# A minibinder against a bacterial anti-sigma factor antagonist

The binder covered a largely helical surface of its target, a bacterial anti-sigma factor antagonist, where leucine, valine, methionine and phenylalanine formed a nonpolar patch edged by charged and polar residues.

Target sequence: MEMTILRRNDRNGVVVAFLKGIVDGESAQMFEKKIIDLIAQEDKFFIINMSETEYITSAGLRSFLVIGKLLRGRRGRIAVSNFNESVGEVFKMMNFDSLFAMYTTEEEALGAICSPGPETTVY

Starting binder: MSKKEKREKRLLKLAKELFEEISEEFEGFEKEAEEFEKAVDKGNLEKAAKILKDLLKRFIESQ

A model of the two together, with the target as the first chain:
């Protein structure tokens, strides 16, 4: 698995991670560790673009759960976009669509995650 | 084995593997674990997924 990290400075600095190939044991740990390191550096908003992700294993699904739990505690968000039919089936069957925001395209995910709240509600 | 049955068997295996990945986080939920395993053994993907959904939600919401 290859992973590319981009920061969308034109979109409030949202971090976009691209996961290429199969998200399995070792690659899931690498993905998880990288995102956790970014969270520790105060990034809060993540889009996982799965356009080149062929498949995800239980270890990969667990990494999403660990990341989601961590971001929930920090009022962050993680969204998933561009998943193929195989990955989408896995997400739907595991009810990840009720746990994580999912979008067909990265642009839709960016629109949703970057929507500004009222300034008086942000402290 | 039919195409649907092969798909469901693969998804059941994945659900069981995911449960095992996080089962150490669920001390005190042995009844739910037993119910999940029974559903998997019976090939009841819908029931297994429903039980797993509740466990996954608890995992994310626990702090």
């Amino acid at each position: 698995m290859e992973m590319t990290i981009l920061r969308r400075n034109d979109r409030n600095g949202v971090v976009v991670a691209f996961l290429k190939g199969i998200v399995d044991g070792e690659s899931a740990q690498m993905f998880e560790k990288k995102i956790i390191d970014l969270i520790a550096q105060e990034d809060k908003f993540f889009i996982i673009n799965m356009s080149e992700t062929e498949y995800i294993t239980s270890a990969g699904l667990r990494s999403f759960l660990v990341i989601g739990k961590l971001l929930r505690g920090r009022r962050g968000r993680i969204a998933v976009s561009n998943f193929n039919e195989s990955v989408g089936e896995v997400f739907k069957m595991m009810n990840f669509d009720s746990l994580f925001a999912m979008y067909t395209t990265e642009e839709e995910a960016l629109g949703a995650i970057c929507s500004p709240g009222p300034e008086t509600t942000v402290y | 084995m039919s195409k649907k049955e092969k798909r469901e068997k693969r998804l059941l295996k994945l659900a069981k593997e995911l449960f095992e990945e996080i089962s150490e986080e669920f001390e005190g939920f042995e009844k739910e674990a037993e119910e999940f395993e029974k559903a998997v053994d019976k090939g009841n993907l819908e029931k297994a997924a429903k039980i797993l959904k509740d466990l996954l939600k608890r995992f994310i919401e626990s702090q």

The binder's first helix ran from target E89 and M93 past L61 to R62, while its third helix lay against target L65 and the stretch from N95 to F100. All structures and outcomes here were predictions, with no affinity measurements behind them. Each mutant was made from and compared with the current lead, initially the starting binder.

## 1. Positions 10, 25 and 60

Changing R to E at position 10, E to S at 25 and I to V at 60 gave a predicted loss. Position 10 gave up its salt bridge to target E89, and the shorter valine kept target L65 but no longer reached L99 or F100. Either could have contributed.

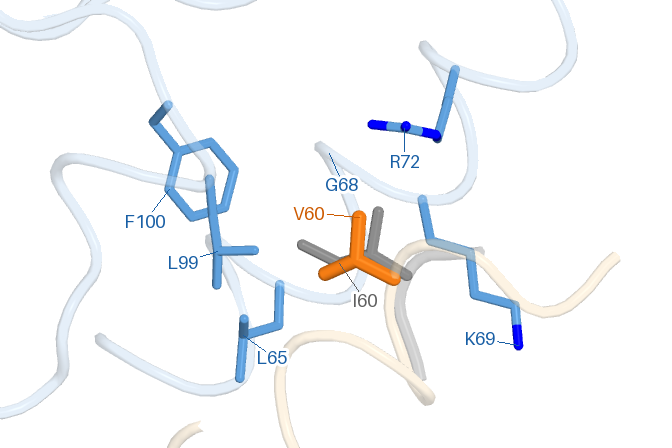
I to V at position 60, with the old side chain gray, the new one orange and target residues, including L65, L99 and F100, blue. These views use one predicted model apiece and draw its polar contacts as dashes; a bond that most other predictions lack is treated as absent in the text.

## 2. Positions 10, 53 and 56

R to L at position 10, K to L at 53 and L to M at 56 were together expected to enhance affinity. Binder L53 extended the lysine's contact with target N95 to S98 and L99, while methionine retained target L65, F96 and L99. Added nonpolar packing plausibly outweighed the lost salt bridge at position 10. This mutant became the current lead.

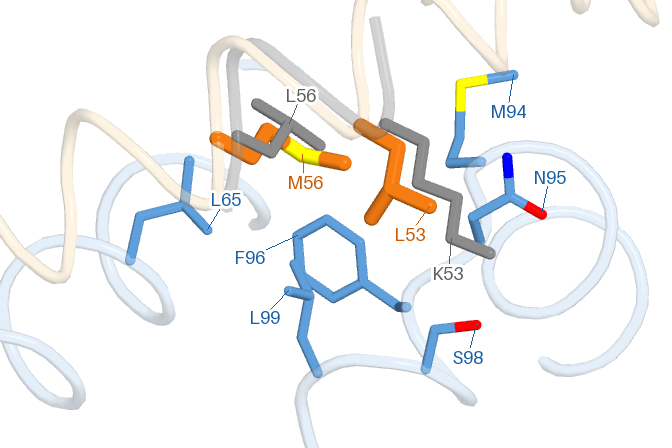
L to M at position 56 and K to L at 53, beside target L65, N95, F96, S98 and L99.

## 3. Positions 18, 59 and 62

L to F at position 18, F to V at 59 and S to V at 62 brought a large predicted loss. Binder F18 added target M94 and F96 to L61 and R62. However, position 59 lost target V66 and position 62 its hydrogen bond to target K69, perhaps costing more than the ring supplied.

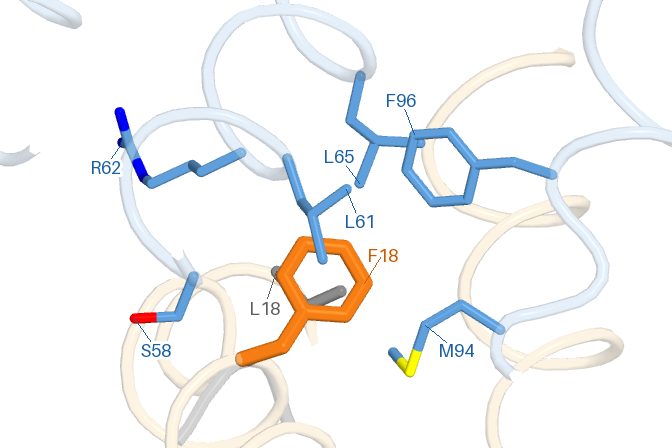
L to F at position 18, near target L61, R62, M94 and F96.

## 4. Positions 18, 25 and 59

The mutant with L to M at position 18, E to G at 25 and F to I at 59 was expected to reduce affinity. Methionine reached more of the nonpolar patch, but glycine removed a salt bridge to target R62, and isoleucine left target L65 and V66. Glycine may also have destabilized the helix.

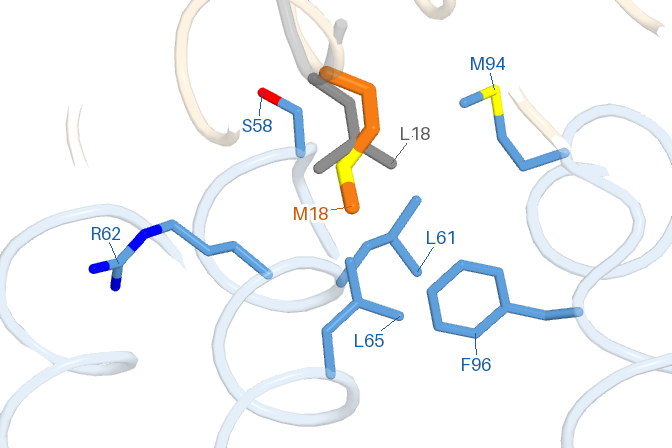
L to M at position 18, among target L61, R62, L65, M94 and F96.

## 5. Positions 18, 57 and 59

With L to Y at position 18, K to N at 57 and F to N at 59, the predicted loss was large. The binder shifted, and positions 18 and 59 exchanged packing for hydrogen bonds to target S58 and R62, respectively. Position 57 left target L99. Polar contacts apparently made poor substitutes here.

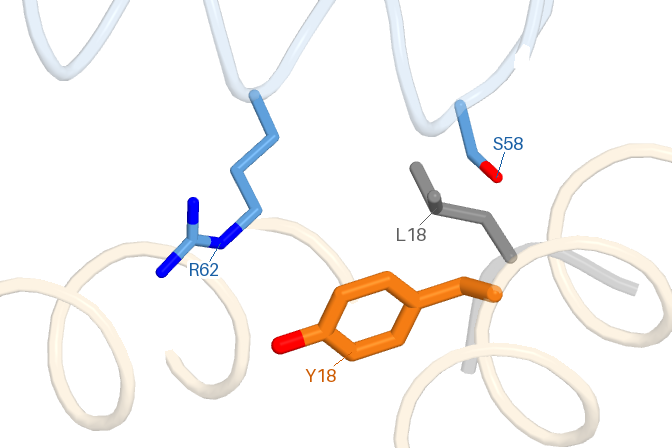
L to Y at position 18, near target S58 and R62, with the old binder superimposed on the new pose.

## 6. Positions 18, 49 and 59

L to R at position 18, A to I at 49 and F to Y at 59 were expected to reduce affinity sharply. The mutant could not be placed reliably, leaving its contacts unknown. Introducing a charge where leucine had met target L61 was one possible cause.

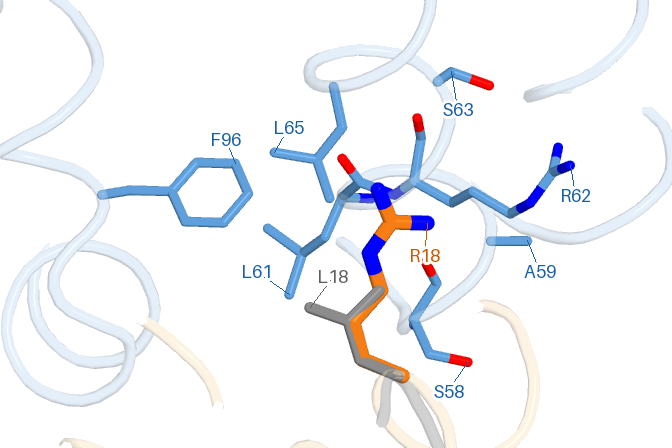
L to R at position 18, overlaid on the earlier pose beside target L61, R62 and L65.

## 7. Positions 14, 22 and 50

Combining L to I at position 14, I to E at 22 and K to T at 50 produced a large predicted loss. In a shifted pose, binder I14 exchanged target T57 and V90 for M94, and binder R7 lost its salt bridge. E22 lacked isoleucine's packing against target R62 and L65, suggesting that a carboxylate suited this site poorly.

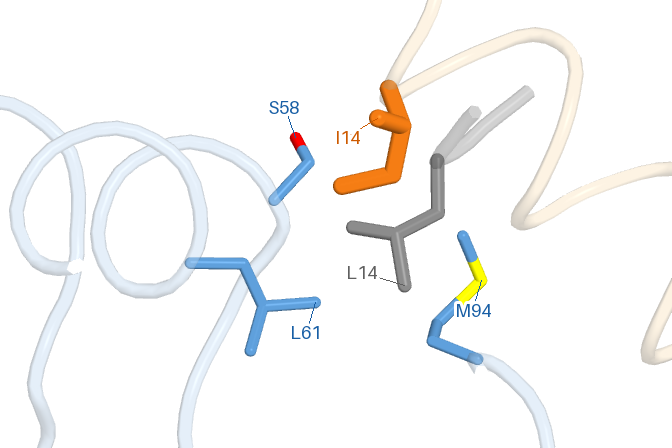
L to I at position 14, near target S58, L61 and M94, with the old binder aligned to the new pose.

## 8. Positions 11, 53 and 60

L to F at positions 11 and 53, with I to L at 60, left predicted affinity essentially unchanged. Binder F11 kept target M93 and M94 but lost V90, position 53 retained its partners, and position 60 traded target Y123 for G68. These nonpolar exchanges seemed tolerated but were not carried forward.

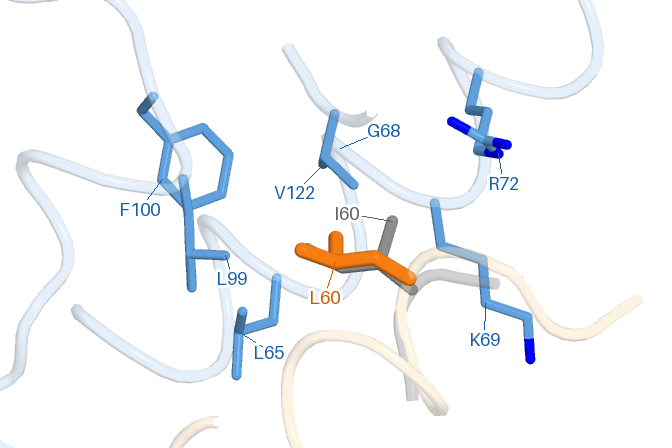
I to L at position 60, beside target L65, G68 and L99.

## 9. Positions 14, 53 and 61

L to F at positions 14 and 53, plus E to Q at 61, gave a large predicted loss. All three kept their partners, and binder F14 added target M94. Elsewhere, binder L11 lost target V90 and binder L45 lost target M93. The ring at 14 may have displaced its neighbours, but the contacts offered no clear explanation.

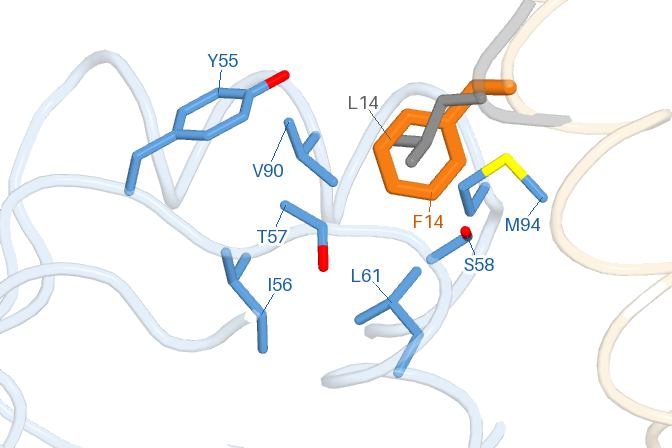
L to F at position 14, among target T57, S58, L61, V90 and M94.

## 10. Positions 49, 57 and 63

Changing A to N at position 49, K to E at 57 and Q to Y at 63 was expected to reduce affinity greatly. Alanine's backbone hydrogen bond to target N95 gave way to a bond with the backbone of target M93. Position 57 only grazed target L99 now, and tyrosine added no firm contact. The third helix may have been less well seated.

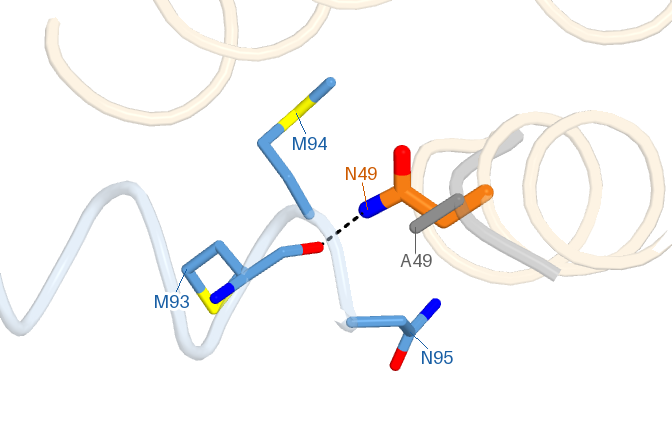
A to N at position 49, beside target M93, M94 and N95.

## 11. Positions 14, 18 and 63

For L to Q at position 14, L to F at 18 and Q to I at 63, a large loss was predicted. Glutamine formed a hydrogen bond to target Y55 but surrendered packing against target T57, S58, L61 and V90. The wider reach of binder F18 apparently could not compensate, and position 63 remained peripheral.

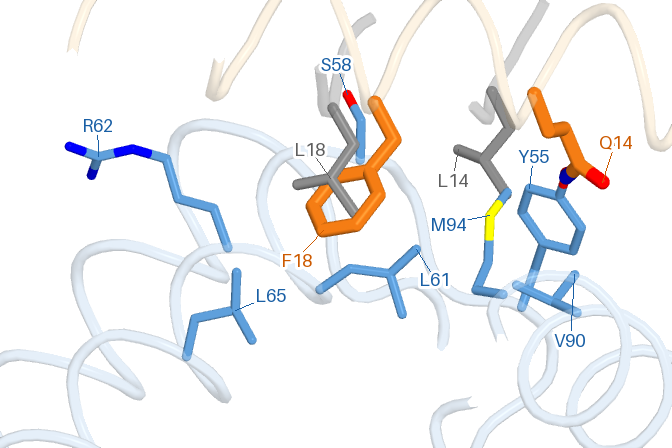
L to F at position 18 and L to Q at 14, near target Y55, L61, R62 and M94.

## 12. Positions 7, 14 and 49

R to H at position 7, L to G at 14 and A to L at 49 resulted in a predicted loss. The salt bridge to target E89 and the backbone hydrogen bond to target N95 both disappeared. Glycine, lacking a side chain, probably left a gap beside target L61 and V90.

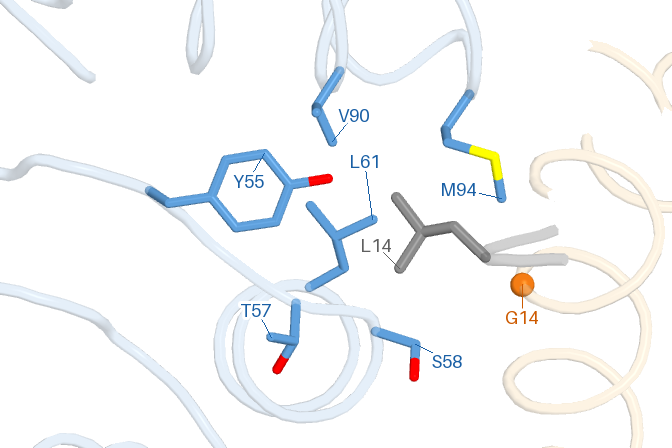
L to G at position 14, facing target T57, S58, L61 and V90.

## 13. Positions 11, 18 and 52

The mutant carrying L to T at position 11, L to S at 18 and L to G at 52 showed a large predicted loss. No dependable complex emerged. Removing these leucines may have weakened both the binder's fold and its packing against target L61, V90, M93 and M94.

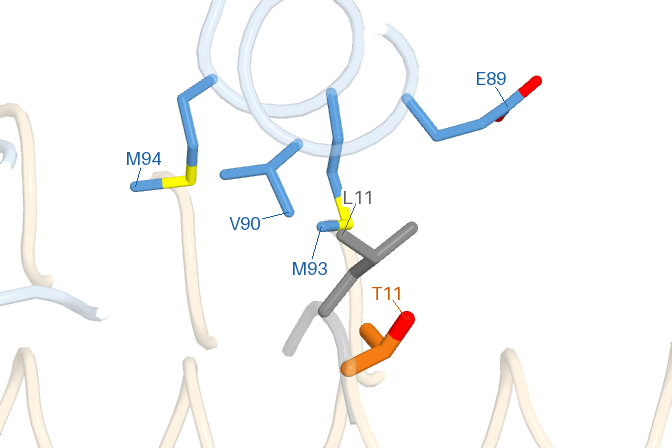
L to T at position 11, with target E89, V90, M93 and M94.

## 14. Positions 14, 17 and 21

L to I at position 14, E to D at 17 and E to Q at 21 yielded a predicted gain. Isoleucine kept target T57 and S58 and exchanged L61 and V90 for Y55. Binder D17 remained marginal, while Q21 preserved the hydrogen bond to target S58 and packing against target R62. The contacts did not explain the gain. All three changes entered the current lead.

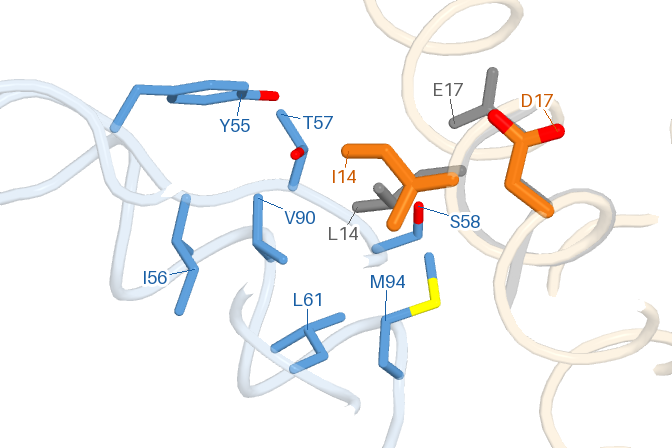
L to I at position 14 and E to D at 17, near target Y55, T57 and S58.

## 15. Positions 11, 18 and 52

L to M at position 11, L to Q at 18 and L to W at 52 were expected to reduce affinity markedly. The binding arrangement was too uncertain to interpret. A polar amide beside target L61, or bulky tryptophan where leucine had just brushed target M94, might have interfered.

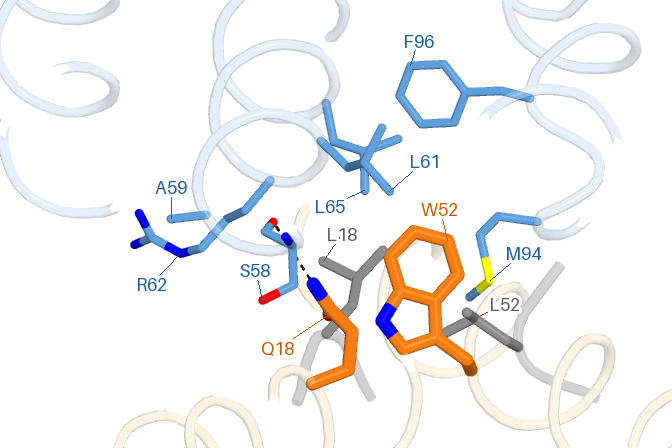
L to Q at position 18 and L to W at 52, with target L61, R62, M94 and F96.

## 16. Positions 14, 56 and 61

I to F at position 14, M to I at 56 and E to Y at 61 led to a large predicted loss. Phenylalanine gained contacts, but binder L11 lost target E89, V90 and M94, again suggesting crowding. Position 56 no longer reached target F96 or L99, and position 61 lost its hydrogen bond to target Y123.

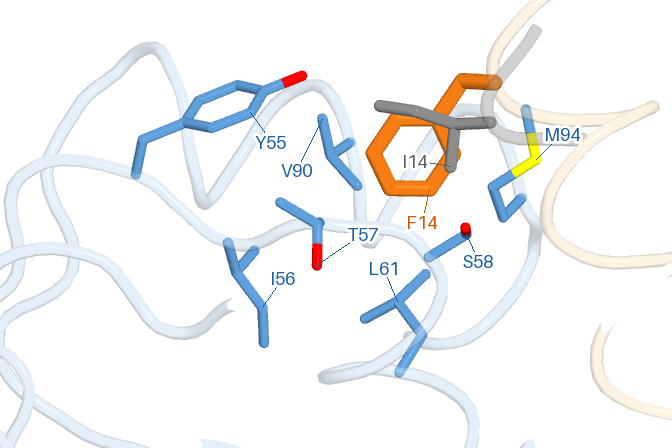
I to F at position 14, among target I56, T57, L61, V90 and M94.

## What the predictions favored

The best design was mutant 14, which also carried the changes from mutant 2.

Final binder: MSKKEKREKLLLKIAKDLFEQISEEFEGFEKEAEEFEKAVDKGNLEKAAKILLDLMKRFIESQ

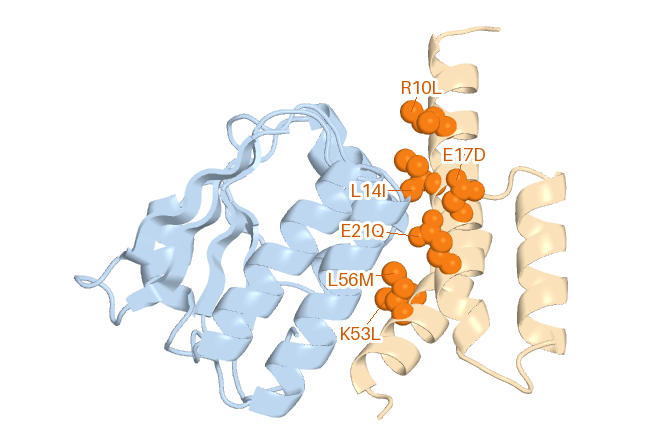
The final complex, with the target pale blue, the binder pale orange and side chains that differ from the start as orange spheres.

The predictions favored a nonpolar face spanning two helices. On the first, medium-sized aliphatic side chains suited the surface: binder L11 against target V90, M93 and M94, leucine or isoleucine at 14 beside target T57 and S58, and binder L18 and I22 along target L61, R62 and L65. On the third, binder L53, M56, F59 and I60 covered the patch around target L65 and L99.

Polar contacts bordered this face. Binder R7 and E25 formed salt bridges with target E89 and R62, while binder Q21, A49, E61 and S62 made hydrogen bonds to target S58, N95, Y123 and K69, respectively.

The predictions argued against replacing binder L18 or F59, enlarging A49, placing glutamate at 22, or using phenylalanine, glutamine or glycine at 14. Because changes always came in groups, each preference remained an inference. Rings were tolerated at 11 and 53 in one combination, but at 14 and 18 the predictions favored aliphatic side chains of leucine's size, even when a larger one touched more of the target.